An arginine projects from a helix of the Corynebacterium DUF559 domain-containing protein, at the edge of a largely hydrophobic surface. That surface was the target of a 65-residue, three-helix minibinder. All structures and mutational effects described here were computed, and none was measured experimentally.

Target sequence: MPDGLDPLLVRAVQLVDCVRRHLQVSPDALLEAAWGRVDRPWLLKVLNLSSRFADSPRETELRLLLQTVTKARQLELGEQVPVYRGRRLVTTFDFAIEPLNLGIMYDGQHHWEYDQRQKDARINLDLALEGWTVVRFAAATFHVVVPRMVELLDR

Starting binder: MSEEEKEMDQVIEFLEKLADESGVPPLVNAIVKALRRIKKGEAEGSVTPAAYLKWLKELLKEEIK

Initially, binder helix 2 lay against target A12, V16, V19 and W42, and helix 3 against target C18, H22 and L23. Binder S22 and E63 engaged the arginine, target R11. Each mutant was built from and compared with the working design, the best binder so far.

The first mutant combined I31→Y and R37→K in helix 2, where I31 touched target V19 and binder R37 formed a salt bridge with target E32. It was dropped, being predicted to bind worse. Y31 added target L30, but K37 had no stable partner, and binder L27 lost target V16 and W42. Either crowding or the missing bridge could have been responsible.

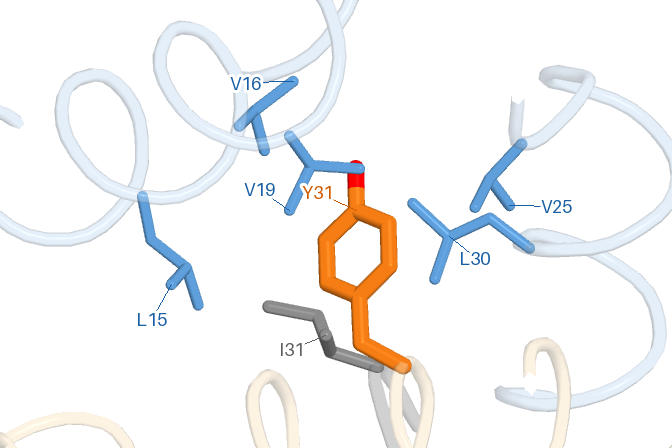
I31→Y near target V19 and L30, with the old side chain gray, the new one orange and target residues blue. Throughout, dashed lines are the polar contacts of just the one model drawn; the text counts only contacts that most of the models share.

E62→Q altered a residue of the C-terminal loop that had no steady contact. Predicted binding came out about equal, and E62 was retained. Q62 hydrogen-bonded to target Q14 and, through its backbone, to target R11, which binder I64 also reached. These contacts apparently added little.

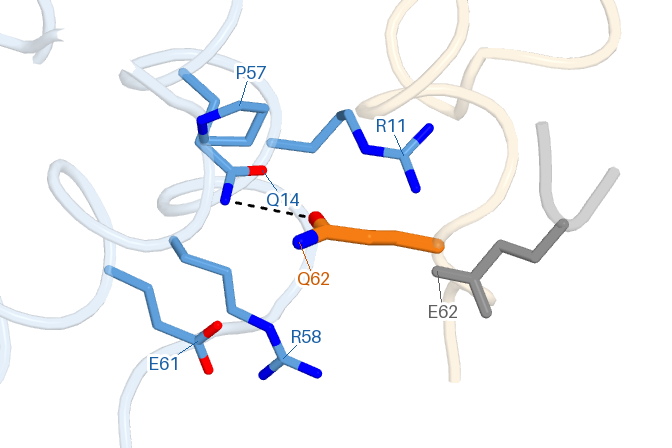
E62→Q near target R11 and Q14, with the old binder laid onto the new pose.

S22→D changed the helix 1 residue whose backbone hydrogen-bonded to target R11. The modelled complex bound far less tightly than the working design. The mutant could not be placed reliably, so no contacts explained why an acid fared so badly beside an arginine.

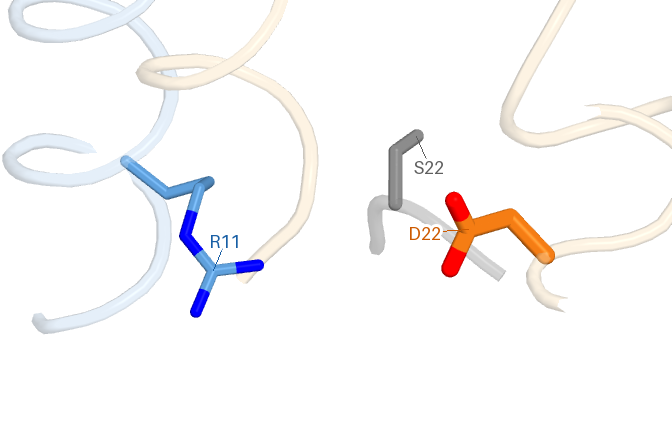
S22→D beside target R11, with the mutant laid onto the earlier pose.

I31→H replaced the isoleucine resting on target V19. Were the binder to take it on, the expected result would be a loss of binding. H31 touched target L15, V19 and L30, yet binder L27 again lost target V16. A polar ring probably suited this hydrophobic patch less well than an aliphatic chain.

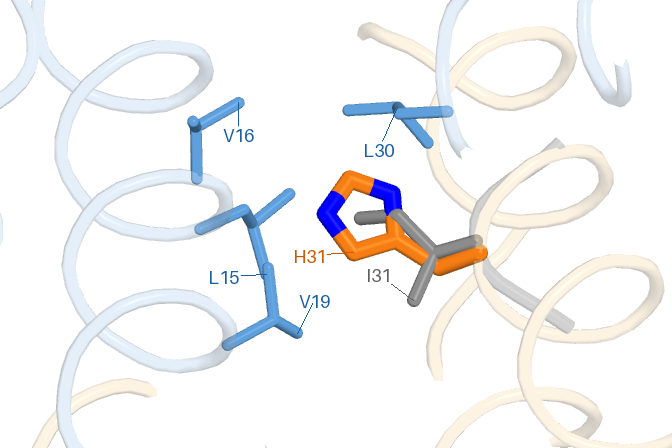
I31→H among target L15, V16, V19 and L30.

P26→K and W55→R came together. P26, in helix 2, grazed target R37 and V38, while W55, in helix 3, covered target D17, C18, H22, S56 and P57. The mutant was predicted to bind better and became the working design. K26 remained peripheral, whereas R55 touched target H22 and S56 and hydrogen-bonded to the backbone of target D55. Binder P49 also reached target L23. A cation plausibly suited the nearby aspartate, although this comparison could not separate the two mutations.

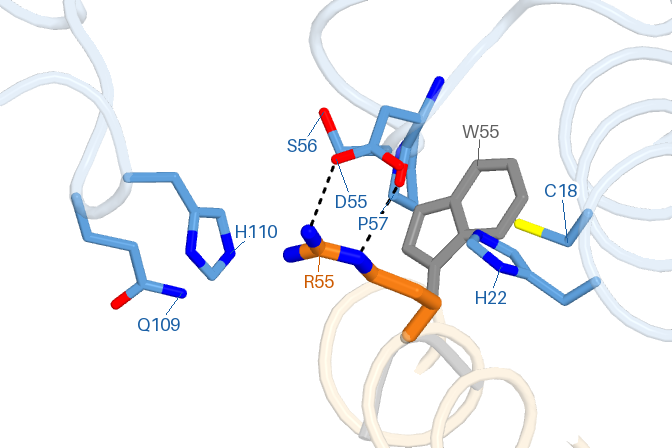
W55→R near target H22, D55, S56 and P57.

V24→W and E63→R altered two loop residues, one packed against target L8 and W42, the other salt-bridged to target R11. With both, computed binding came out weaker. W24 extended to target R11 and A12 and hydrogen-bonded to the L8 backbone, but R63 set a positive charge beside R11. Repulsion may have outweighed the added packing, or the indole may itself have fitted poorly.

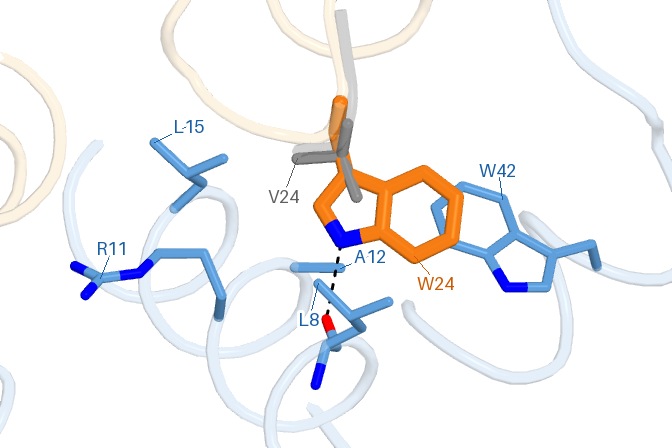
V24→W near target L8, R11, A12 and W42.

Y52→T shortened a helix 3 side chain that spanned target C18, V19, H22 and L23. The complex was predicted to bind more tightly, and the mutation was carried forward. T52 touched only target L23, but binder L56 now reached target C18, and binder S46 regained a backbone hydrogen bond with L23. Removing the ring probably let its neighbours settle closer.

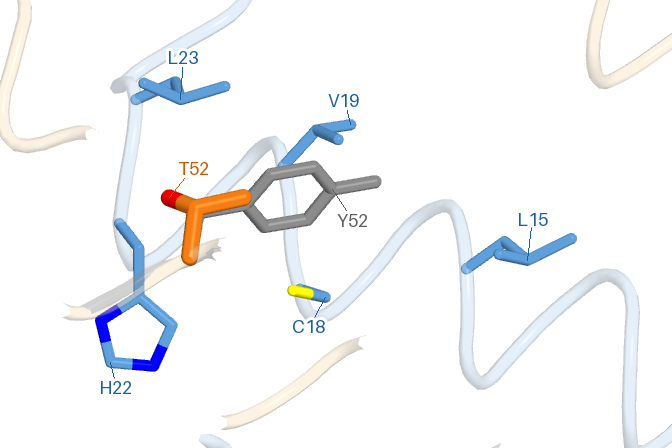
Y52→T near target C18, V19, H22 and L23.

E62→I placed a branched hydrocarbon at the loop position where glutamate still lacked a partner. The predicted result was an improvement in binding, and I62 joined the working design. Its backbone hydrogen-bonded to target R11, and it packed against target R58. Since glutamine had made such a backbone bond without benefit, nonpolar packing along the arginine was the likelier explanation, though the surrounding binder had also changed.

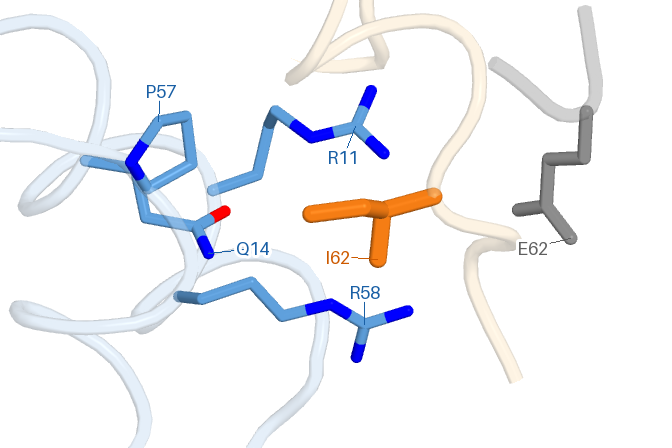
E62→I near target R11 and R58, with the old binder laid onto the new pose.

M8→L in helix 1 and L35→W in helix 2 changed two residues that both rested on target L23. This mutant was discarded, with far worse predicted binding. W35 kept the contact, while L8 scarcely reached it. The indole may have been too bulky, or the longer methionine may have been needed.

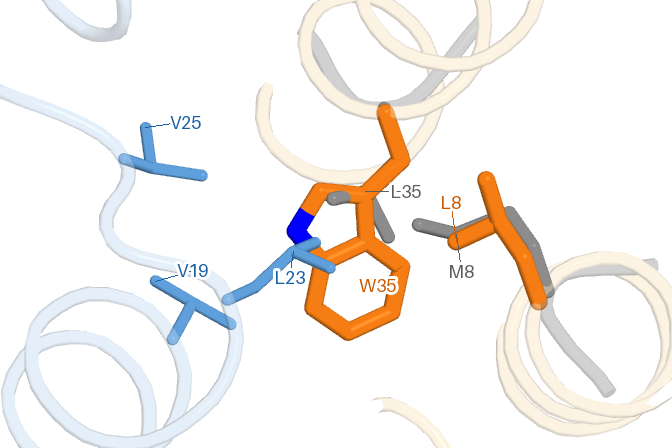
M8→L and L35→W around target V19, L23 and V25.

K65→E reversed the charge of the binder's terminal residue, which brushed target P7. Modelled binding came out weaker than for the working design. E65 held no contact and binder I38 gained one with target V25, neither of which clearly explained the decline.

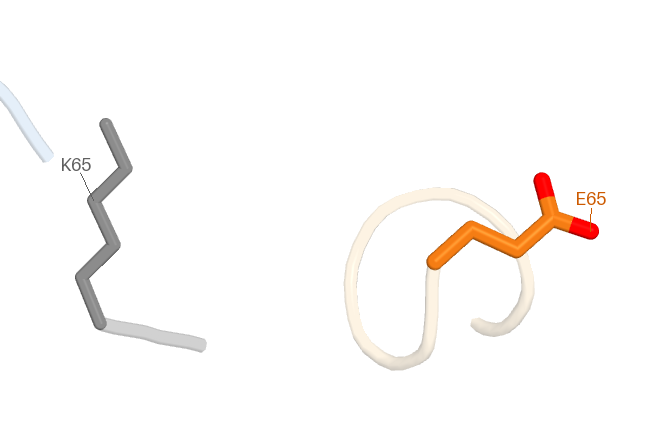
K65→E, with the old binder laid onto the new pose.

R55→E replaced the arginine that lay along target D55, S56 and P57 and bonded to the D55 backbone. The complex was predicted to bind far less tightly. E55 had no steady partner, and the binder adopted a different pose. Glutamate could not donate the same hydrogen bond and was probably repelled by the aspartate.

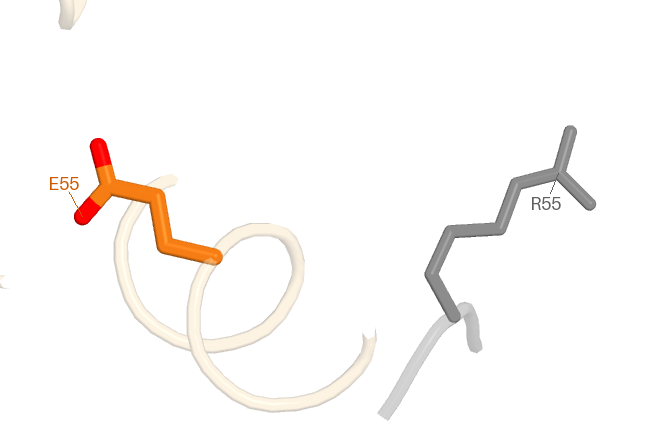
R55→E, with the old binder laid onto the new pose.

K33→E was paired with P49→V. K33, in helix 2, touched target A33 near the like-charged target R37, and P49, in helix 3, touched target L23. Adopting both would, by prediction, cost binding. E33 did form a salt bridge with target R37, but the binder's own R37 lost its bridge to target E32, and V49 left L23. These losses may have outweighed the new ion pair.

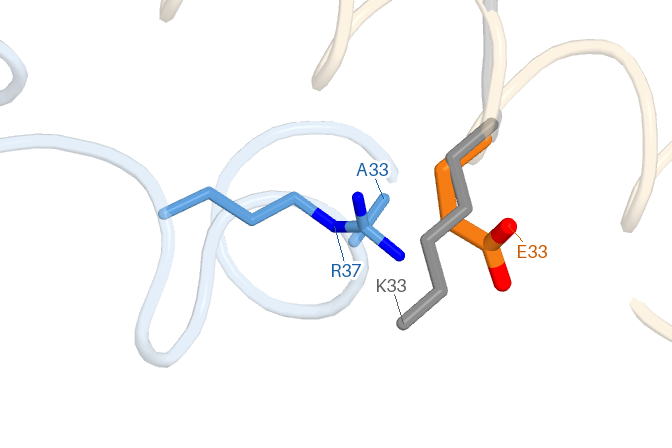
K33→E beside target A33 and R37.

V47→F enlarged a loop residue in marginal contact with target H22 and L23. The mutant was predicted to bind worse and was set aside. Although binder I38 reached target V25, F47 found no lasting contact, suggesting that no pocket was available for the ring.

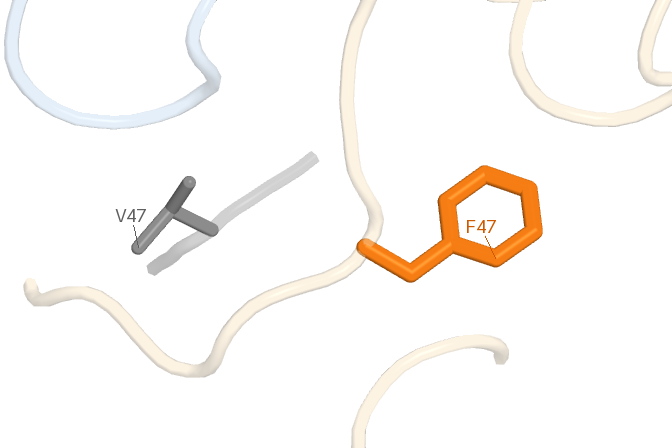
V47→F, with the old binder laid onto the new pose.

I31→R and L60→V affected a helix 2 residue now packed against target L30 and a helix 3 residue that only skimmed target R11. Predicted binding came out far weaker, and no reliable pose emerged. A charge in the hydrophobic patch was a plausible cause, consistent with the other substitutions of I31, but a role for V60 could not be excluded.

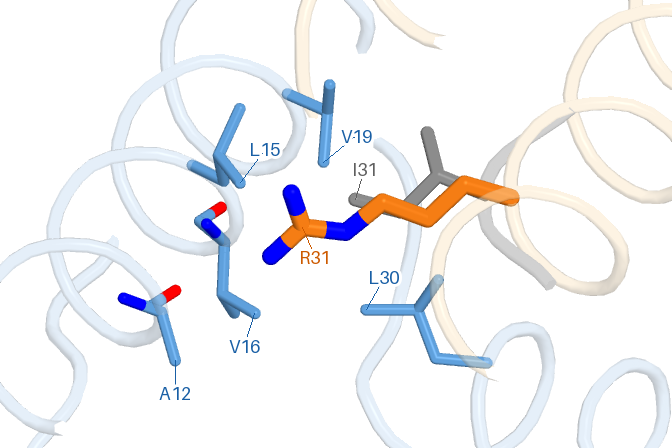
I31→R near target L15, V19 and L30, with the mutant laid onto the earlier pose.

E44→I and G45→A lay in the loop before helix 3, where both original residues grazed target Q24 and G45 also grazed target L23. The modelled complex bound far less tightly. Neither new residue held a contact, and the pose changed. The loop may have depended on a polar side chain, on glycine's flexibility, or on both.

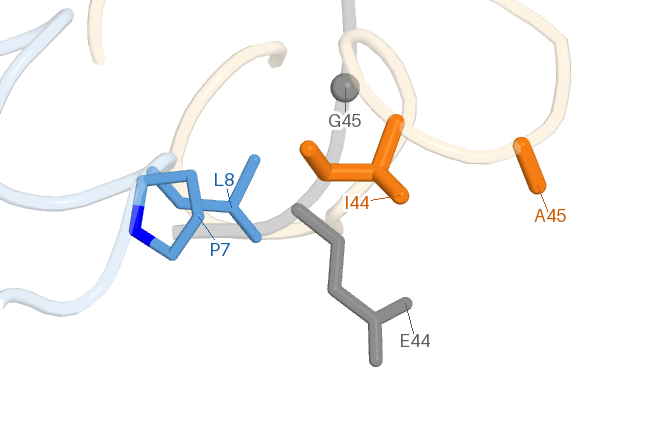
E44→I and G45→A with target P7 and L8, the old binder laid onto the new pose.

R37→Y replaced the binder arginine that paired with target E32. Were it adopted, a large loss of binding would be expected. Y37 made no stable contact and the binder shifted, suggesting that the salt bridge helped hold helix 2 in register.

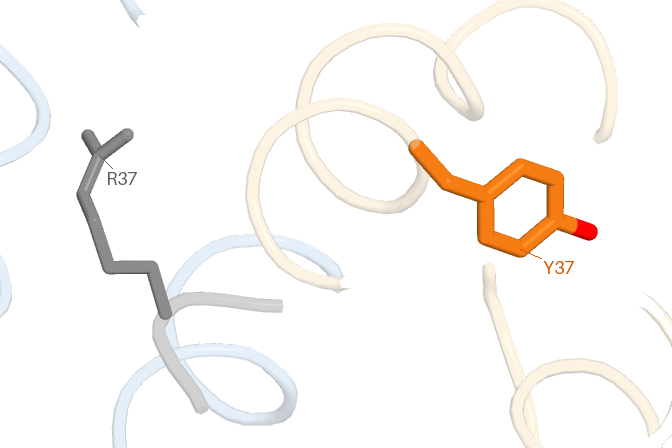
Binder R37→Y, with the old binder laid onto the new pose.

K26→P restored the starting residue where lysine lightly touched target R37 and V38. The reversion was predicted to bind worse and was dropped. Proline made the same marginal contacts, so these offered no explanation, but the comparison showed that K26 had value of its own in the model.

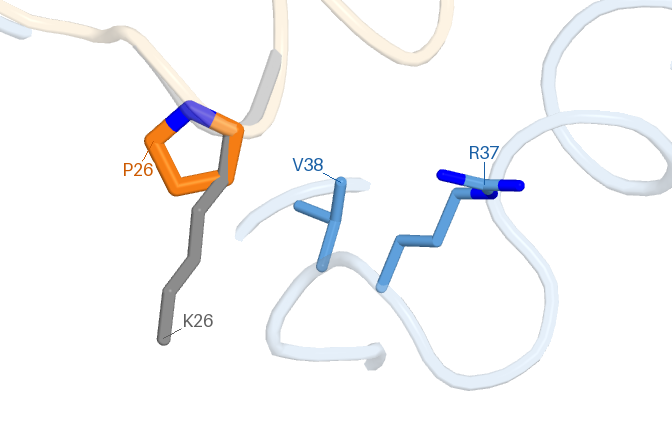
K26→P near target R37 and V38.

L27→S altered the helix 2 leucine seated among target A12, V16 and W42. With serine, computed binding came out far weaker, and the binder could not be positioned with confidence. A small hydroxyl side chain presumably left this hydrophobic hollow unfilled.

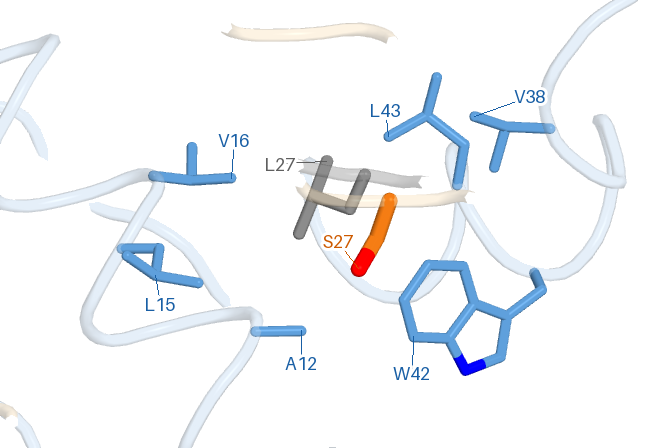
L27→S near target A12, V16 and W42, with the mutant laid onto the earlier pose.

E44→L changed only the loop glutamate that brushed target Q24. The complex was predicted to bind far less tightly. L44 packed against target R11 and binder I31 against target V19, while binder R37 lost its bridge to target E32. As with the mutant containing I44, a hydrophobic residue here may have encouraged a less favorable arrangement.

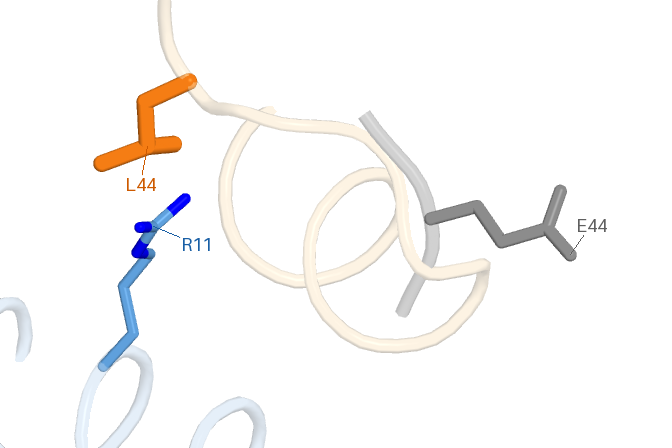
E44→L with target R11, the old binder laid onto the new pose.

The best design overall carried P26→K, Y52→T, W55→R and E62→I. It was predicted to bind far better than the starting binder, with a confidently modelled interface.

Final binder: MSEEEKEMDQVIEFLEKLADESGVPKLVNAIVKALRRIKKGEAEGSVTPAATLKRLKELLKIEIK

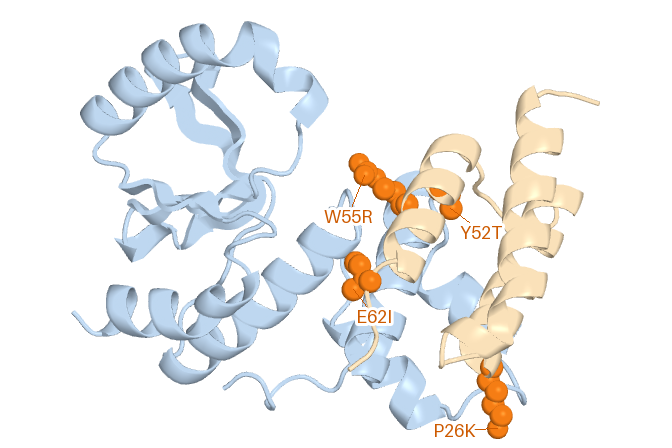
The final complex, with the target pale blue, the binder pale orange and the side chains that differ from the start as orange spheres.

Taken together, the predictions favored an aliphatic face on helix 2, with leucine at binder position 27 against target A12, V16 and W42, isoleucine at 31 against target L30, and binder L35 joining M8 on target L23. At the margins they favored arginine at binder positions 37 and 55, facing target E32 and D55 respectively. Position 52 did better with a small threonine than with tyrosine, position 62 with isoleucine against target R58, and position 26 with lysine rather than proline. Target R11 was held by the backbones of binder L59 and I62.

The changes to avoid were polar or bulky residues on the aliphatic face, acids at binder positions 22, 55 and 65, and added hydrophobic bulk at loop positions 44 and 47. A positive charge beside target R11 also appeared unfavorable, although it was tested only in a double mutant. Additional contacts were a poor guide to predicted binding when they came at the expense of existing packing or salt bridges.